# Editing a minibinder against a DUF3253 domain-containing protein

The target was a DUF3253 domain-containing protein from Alphaproteobacteria.

Target sequence: MTDIDEDAVARTILSLATARAGGTICPTDAARAASGTPDWHPLLPVVRRVAVRLALEGRLVITRKGKPVDPTDFKGVYRLGLPRND

Starting binder: NEVYYGGVPMSELENLVIESIWLIEQAELDQEDELVEAMVEAFEGRGVGRKAFNYIKREVERRIMSKLSKKKQRLVRRVFRRALREMRRKGMIQ

Folding the sequences together gives this model.
């Protein structure tokens, strides 16, 4: 049994997105960073779940083709970025 | 202690194969551009040259091509071709 620290995953996502301010990151980058081990693939569902939570809280934007998607209803390859404060 | 192939650690090559497979499996048929971009970005960050690219392509195709629909297989072939072209355009490989 493995307990995954979703708050640590959230901090990792936000840290990476901040480093790419004005751009986006791939969820695989977040999974690699949060895992800290060569076996990062199992974190991909966790990254998705945490990204959805952060997006619903207004702290992250999930995009496809550079456009925000509904965090509760999207498919396919996606990217993660910070909300814009224009 | 780590073995390299094409200038990339073998452990990182395996990670890139796994990442490429995941991206392919997630992508919808209308996401060719997004898939090309994601792969090139992943390879750029890891110093993937021609030998490493060929290794990744062979391993991805060997592991999943027969499990994909015909339409997805055609997408994957186009994606690898376009990724190589983009990497050459960016000066990542000759």
């Amino acid at each position: 049994m493995t307990d995954i620290d979703e708050d640590a995953v959230a901090r990792t996502i936000l840290s990476l997105a901040t480093a790419r301010a004005g751009g986006t990151i791939c969820p695989t980058d977040a999974a690699r960073a949060a895992s800290g081990t060569p076996d990062w693939h199992p974190l991909l569902p966790v990254v998705r779940r945490v990204a959805v939570r952060l997006a619903l809280e207004g702290r992250l934007v999930i995009t496809r083709k550079g456009k925000p998607v509904d965090p509760t209803d999207f498919k396919g390859v996606y990217r993660l970025g910070l909300p814009r404060n224009d | 202690n780590e073995v390299y192939y094409g200038g990339v650690p073998m452990s990182e090559l395996e990670n890139l194969v796994i990442e490429s497979i995941w991206l392919i499996e997630q992508a919808e048929l209308d996401q060719e551009d997004e898939l090309v971009e994601a792969m090139v970005e992943a390879f750029e960050g890891r110093g993937v040259g021609r030998k490493a690219f060929n290794y990744i392509k062979r391993e991805v195709e060997r592991r999943i091509m027969s499990k994909l629909s015909k339409k997805k297989q055609r997408l994957v072939r186009r994606v690898f071709r376009r990724a190589l072209r983009e990497m050459r355009r960016k000066g990542m490989i000759q």

All structures here were predicted by computer, and every outcome was calculated from the modelled interface rather than measured.

## p.Glu28Trp

The binder's loop residue Glu28 only grazed target Arg64, Lys75 and Gly76. As far as predicted binding went, p.Glu28Trp was highly detrimental compared with the parent, meaning the best design so far. The mutant could not be placed reliably on the target, perhaps because a bulky indole suited this basic patch poorly.

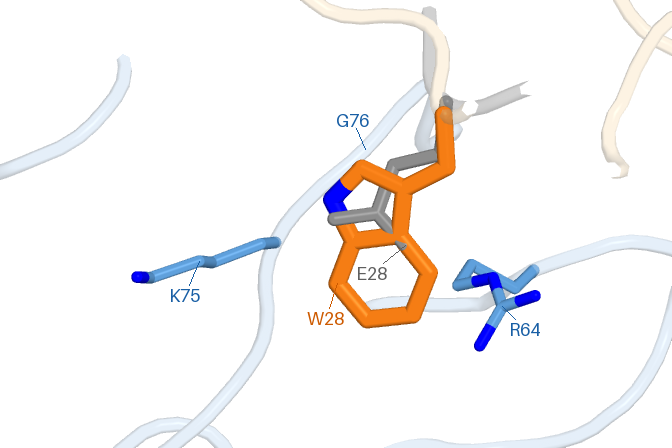
p.Glu28Trp near target Arg64, Lys75 and Gly76, with the old side chain gray, the new one orange and target residues blue. Each close-up shows one of several predicted models, with close polar atoms joined by dashes; only those that persist from model to model count as bonds in the text.

## p.Gln31Trp

In the same loop, Gln31 lay against target Arg64, Gly76 and Val77 and hydrogen-bonded to the Val77 backbone. Following p.Gln31Trp, the binder was predicted to bind far more weakly. No dependable binding arrangement emerged, suggesting that tryptophan could not reproduce glutamine's close polar fit.

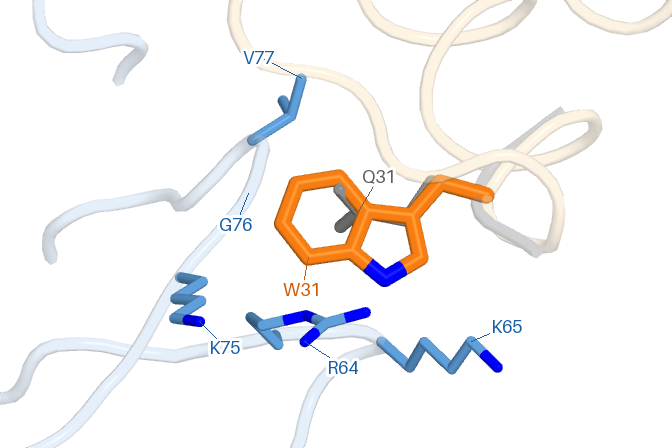
p.Gln31Trp overlaid on the parent's pose, with target Arg64, Lys65, Lys75, Gly76 and Val77.

## p.Ala38Thr

Ala38, in the binder's second helix, had no consistent contact with the target. Applied to this binder, p.Ala38Thr was predicted to be beneficial, and the mutant became the parent. Threonine brushed target Cys26 and Arg79, so its extra methyl and hydroxyl groups probably began to fill unused space.

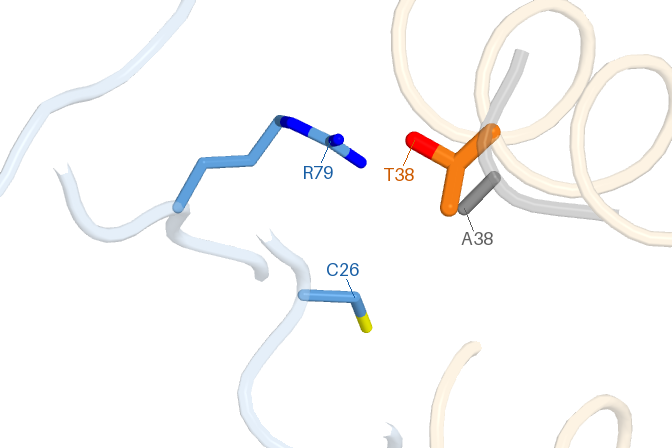
p.Ala38Thr beside target Cys26 and Arg79.

## p.Trp22Tyr

Trp22, in the binder's first helix, rested on target Pro27, Thr28, His41 and Leu44. In terms of modelled binding, p.Trp22Tyr was neither a clear gain nor a clear loss, so the parent stayed. Tyrosine still met Thr28 and Leu44, which may have been the packing that mattered most.

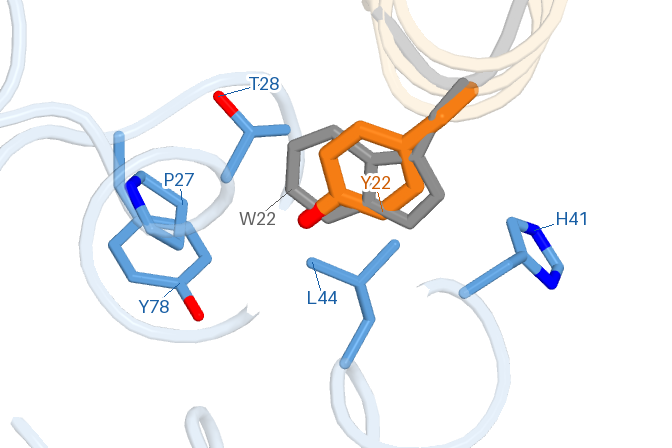
p.Trp22Tyr with target Pro27, Thr28, His41, Leu44 and Tyr78.

## p.Asn15Ser

Asn15, in the binder's first helix, leaned on target Arg32 and hydrogen-bonded to target Trp40. When p.Asn15Ser was applied, binding was expected to strengthen, and the edit joined Thr38 in the parent. Serine kept the Trp40 bond and hydrogen-bonded to Arg32 through both backbone and side chain. This closer polar fit apparently outweighed the loss of binder Glu12's salt bridge to Arg32.

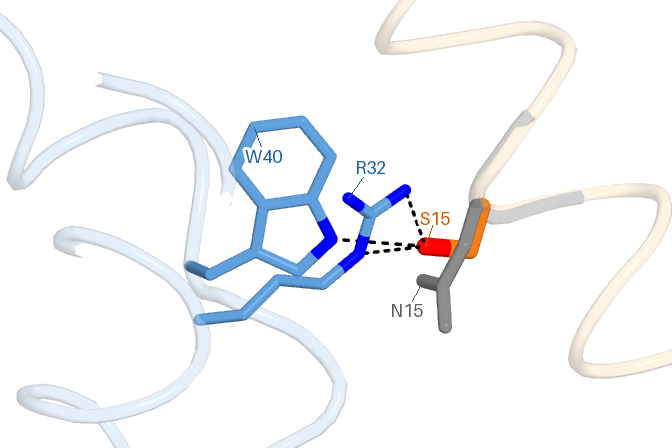
p.Asn15Ser beside target Arg32 and Trp40.

## p.Ile18Gln

One helical turn along, binder Ile18 nestled against target Trp40 and His41. For predicted binding, p.Ile18Gln was severely detrimental. Glutamine only skimmed those rings, suggesting that a flexible polar side chain was a poor substitute for a branched hydrophobic one.

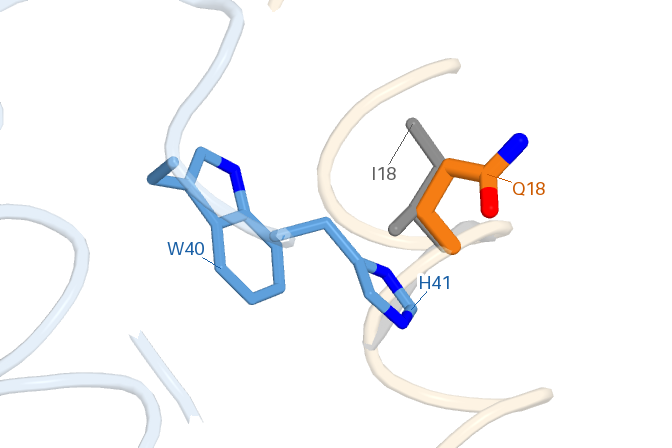
p.Ile18Gln next to target Trp40 and His41.

## p.Trp22Tyr alongside Ser15

In the parent carrying Ser15, Trp22 still touched target Pro27, Thr28, His41 and Leu44. Following p.Trp22Tyr, the binder was predicted to bind about as strongly as before, and tryptophan was retained. Tyrosine again covered Thr28 and Leu44, while binder Thr38 settled against target Cys26. A smaller aromatic ring seemed sufficient.

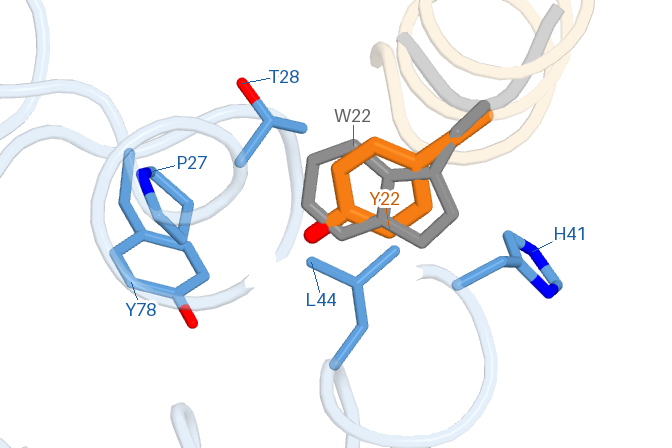
p.Trp22Tyr in the Ser15 parent, with target Pro27, Thr28, His41, Leu44 and Tyr78.

## p.Trp22Ser

This mutant put serine in place of the same tryptophan, opposite target Pro27, Thr28, His41 and Leu44. In this binder, p.Trp22Ser was predicted to be very detrimental. Serine scarcely reached His41 and Leu44. Taken with the tyrosine results, this implied that the site needed a broad packing surface.

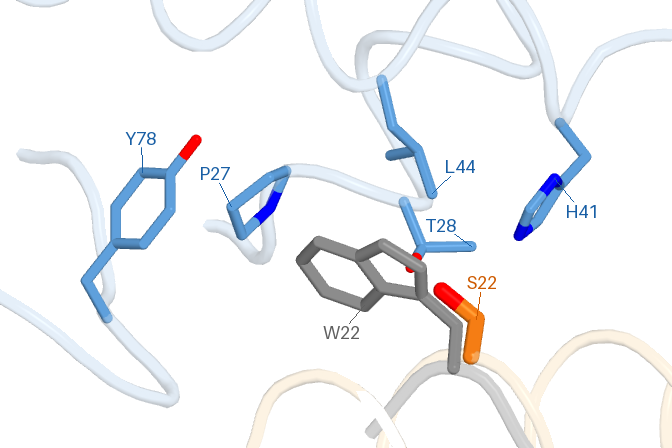
p.Trp22Ser with target Pro27, Thr28, His41, Leu44 and Tyr78.

## p.Arg46Glu

Arg46, in the binder's second helix, sat near another positive charge, target Arg32. In terms of computed binding, p.Arg46Glu was a large step backward from the parent. Glutamate found no lasting target partner, although binder Thr38 gained packing against target Cys26. Removing an apparent repulsion might have been expected to help, and the contacts did not explain the loss.

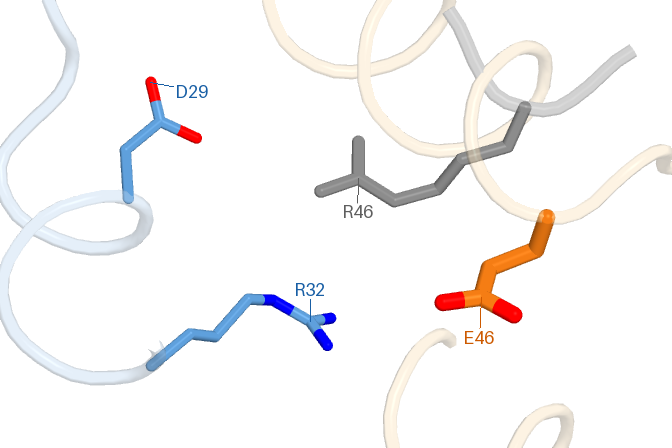
p.Arg46Glu with target Asp29 and Arg32.

## p.Ile18Asp

Binder Ile18 lay across target Trp40 and His41. When p.Ile18Asp was applied, binding was expected to weaken sharply. Aspartate still touched both rings, but binder Ser15 lost a hydrogen bond to target Arg32. As with glutamine, polarity was the likely problem, since shielding a charge from water is costly.

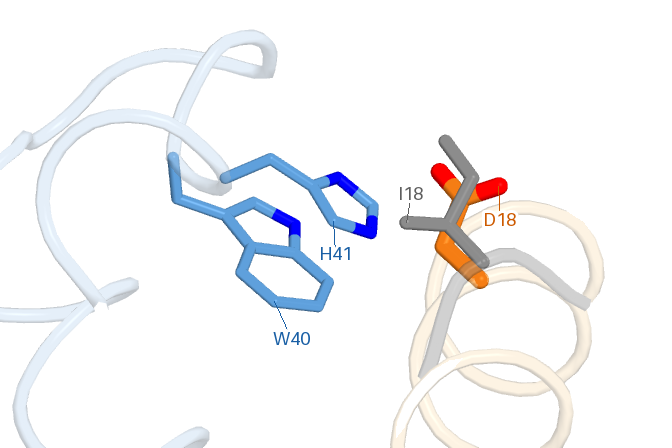
p.Ile18Asp next to target Trp40 and His41.

## p.Glu28Asp

In the current parent, Glu28 formed a salt bridge with target Arg64 and rested against target Lys75. As far as modelled binding went, p.Glu28Asp was detrimental. Aspartate kept the bridge and pressed against Arg64 but lost Lys75, plausibly because it was one methylene shorter.

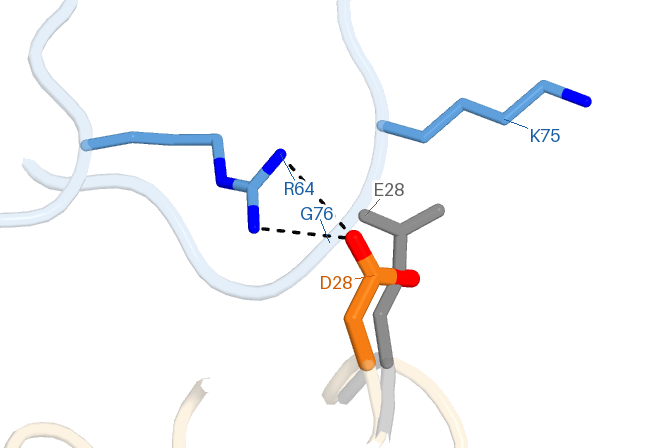
p.Glu28Asp near target Arg64, Lys75 and Gly76.

## p.Leu23Val

Leu23, in the binder's first helix, made hydrophobic contact with target Val77. Following p.Leu23Val, predicted binding was much weaker. Valine still reached Val77, but the binder shifted. Its Ser15, Ile18 and Glu19 lost interactions with target Trp40, His41 and Thr28, respectively, while Ile18 picked up target Arg32 and Glu19 picked up target Cys26 and Arg79. Leucine's length may have kept the helix properly seated.

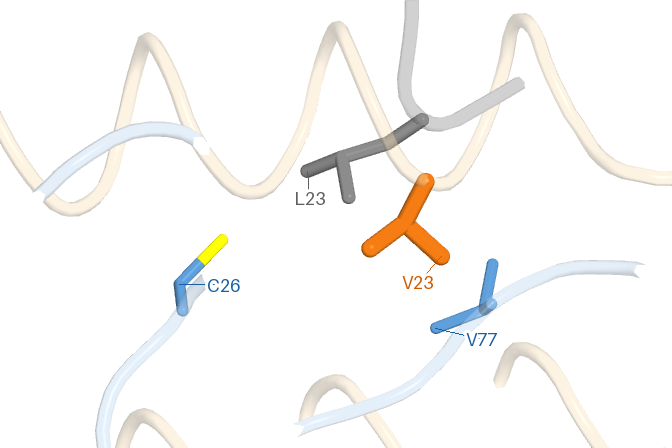
p.Leu23Val with target Cys26 and Val77.

## p.Glu19Pro

Glu19, in the binder's first helix, hydrogen-bonded to target Thr28, lay against Thr28 and Trp40, and formed a salt bridge with Arg32, close to the target's acidic Asp29. Applied here, p.Glu19Pro was predicted to be highly detrimental. Proline retained only the Trp40 contact. Binder Ser15 lost hydrogen bonds to Arg32 and Trp40, and binder Ile18 left Trp40. Proline lacks both a carboxylate and a backbone NH, so it probably disturbed the helix besides removing polar contacts.

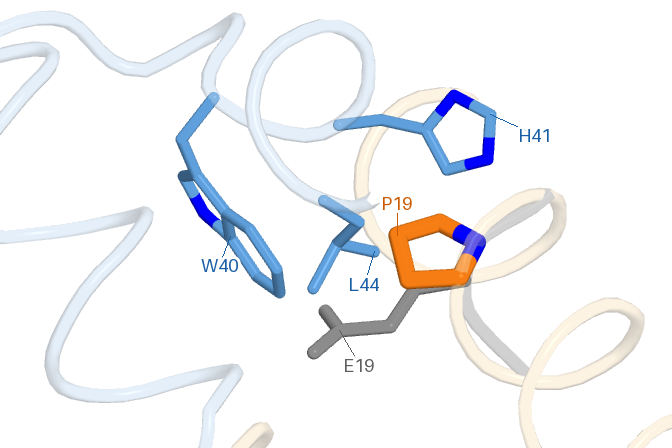
p.Glu19Pro with target Trp40, His41 and Leu44, the parent overlaid on the mutant's pose.

## p.Gln31Asp

Binder Gln31 fitted against target Arg64, Gly76 and Val77, bonding to the Val77 backbone. In terms of predicted binding, p.Gln31Asp was a step backward. Aspartate kept that bond and formed salt bridges with target Arg64 and Lys65, while binder Glu34 and Leu35 also gained contacts. However, binder Ser15, Leu23 and Asp30 lost interactions with target Arg32, Val77 and Arg64, respectively, which may have outweighed the gains.

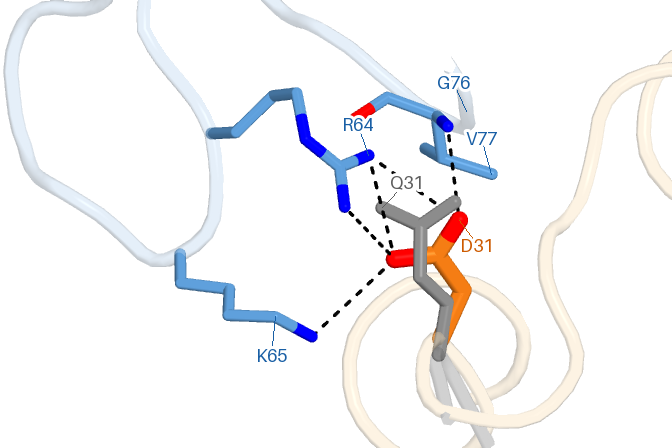
p.Gln31Asp among target Arg64, Lys65, Gly76 and Val77.

## p.Leu35Val

Leu35, in the binder's second helix, lightly brushed target Val77. When p.Leu35Val was applied, binding was expected to persist roughly unchanged, and the parent stayed. Valine's contact was similarly faint, suggesting a peripheral position. Elsewhere, binder Thr38 gained packing with target Cys26, and binder Trp22 lost it with target His41.

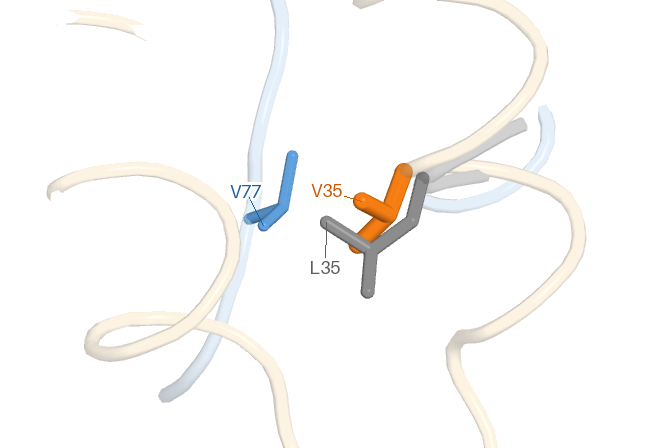
p.Leu35Val beside target Val77.

## p.Ala42Lys

Ala42, also in the binder's second helix, had no regular partner on the target. For computed binding, p.Ala42Lys was beneficial, and this mutant became the parent. Lysine lay along target Cys26, hydrogen-bonded to Thr28 and formed a salt bridge with Asp29. Its reach and positive charge likely suited an acidic spot beyond alanine's range. Binder Glu12 also regained its bridge to target Arg32, while binder Trp22 lost contact with target His41.

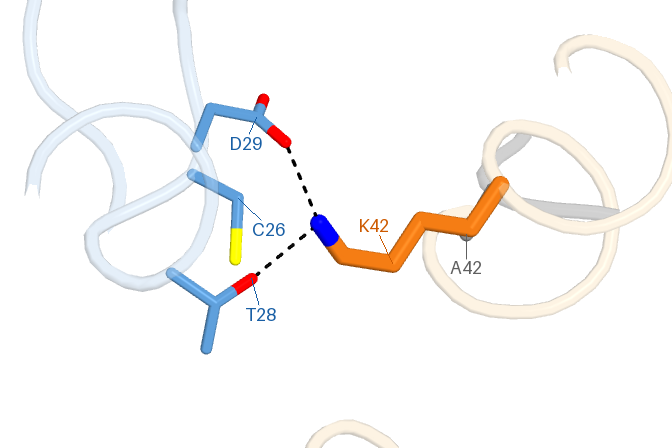
p.Ala42Lys with target Cys26, Thr28 and Asp29.

## p.Arg46Ala

Binder Arg46 remained close to the like-charged target Arg32. Following p.Arg46Ala, the binder was predicted to bind more weakly. Alanine made no persistent contact, and binder Ser15 lost its hydrogen bond to Arg32. Since glutamate had also fared poorly, arginine may have helped indirectly, though how remained unclear.

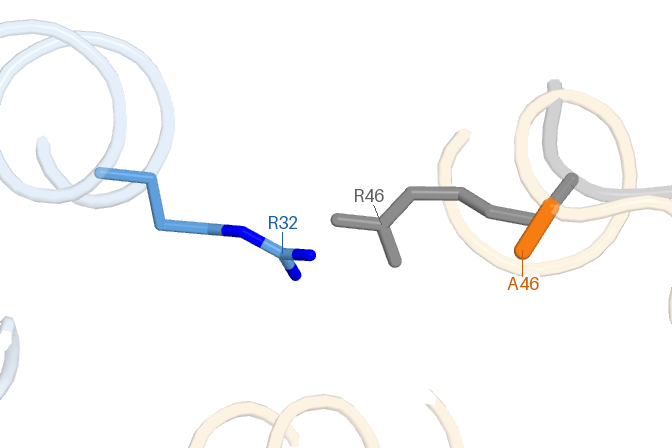
p.Arg46Ala with target Arg32.

## p.Glu19Asp

Binder Glu19 now lay against target Thr28, Arg32 and Trp40, near Asp29, with its hydrogen bond and salt bridge intact. Applied to this parent, p.Glu19Asp was predicted to be detrimental. Aspartate preserved those contacts, but target Arg32 lost its bridge to binder Glu12 and ended up near binder Lys42. The shorter acid perhaps drew Arg32 into less favorable surroundings.

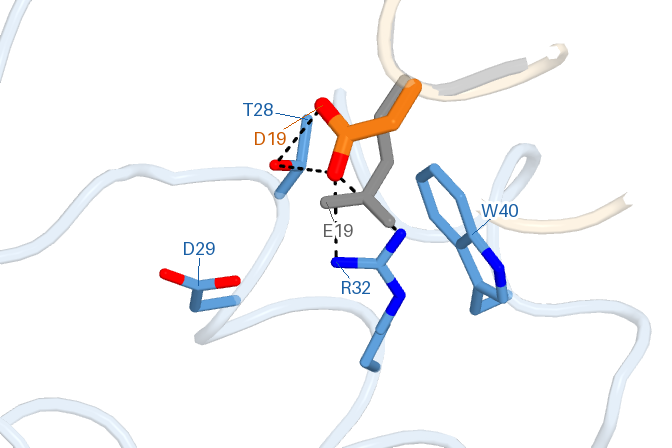
p.Glu19Asp among target Thr28, Asp29, Arg32 and Trp40.

## p.Asp30Arg

Asp30, in the binder's loop, formed a salt bridge with target Arg64. In terms of modelled binding, p.Asp30Arg was about level with the parent, and it was not kept. Arginine put a positive charge near Arg64, and binder Glu28 came away from target Lys75. The contacts did not explain why this was tolerated.

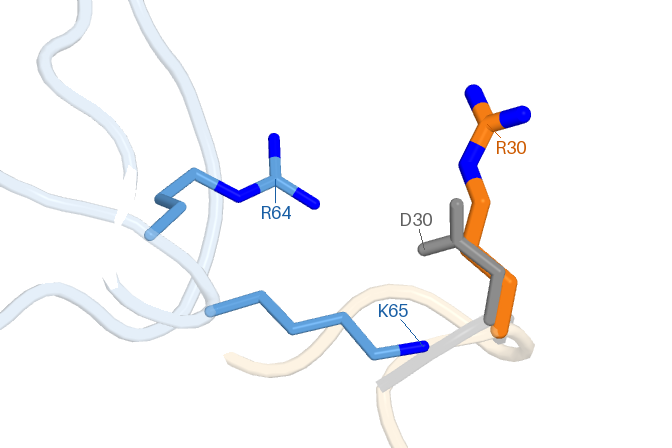
p.Asp30Arg near target Arg64 and Lys65.

## The design with p.Asn15Ser, p.Ala38Thr and p.Ala42Lys

The best design combined these three edits. Its predicted binding was far better than the starting binder's, and its interface was modelled with confidence.

Final binder: NEVYYGGVPMSELESLVIESIWLIEQAELDQEDELVETMVEKFEGRGVGRKAFNYIKREVERRIMSKLSKKKQRLVRRVFRRALREMRRKGMIQ

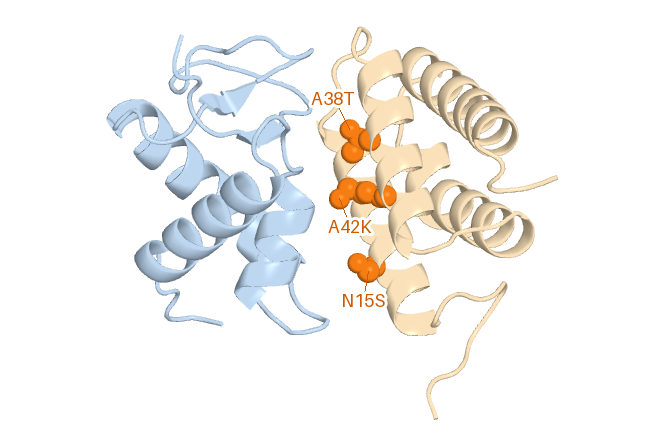
The final complex, with the target pale blue, the binder pale orange and the edited Ser15, Thr38 and Lys42 side chains as orange spheres.

## What this target wants from a binder

On the binder's first helix, the predictions favored a small hydrogen-bonding Ser15 beside target Arg32, hydrophobic Ile18 against target Trp40 and His41, and the full reach of Glu19 toward target Thr28 and Arg32. Position 22 suited an aromatic ring, tryptophan or tyrosine, over target Thr28 and Leu44, and position 23 suited leucine against target Val77.

In the binder's loop, they favored Glu28 near target Lys75 and Gln31 bonded to the target's Val77 backbone. On the second helix, Thr38 toward target Cys26 and Arg79, and a long, positive Lys42 toward target Asp29, improved on alanines that had lacked steady contacts. Binder Glu12, Glu34 and Glu41 also met basic target residues but were never edited.

The predictions disfavored tryptophan at binder positions 28 and 31, polar side chains at 18, proline at 19, serine at 22, shorter side chains at 19, 23, 28 and 31, and glutamate or alanine in place of Arg46. Charge pairing alone was an unreliable guide, so each edit was best judged together with its effects on the rest of the interface.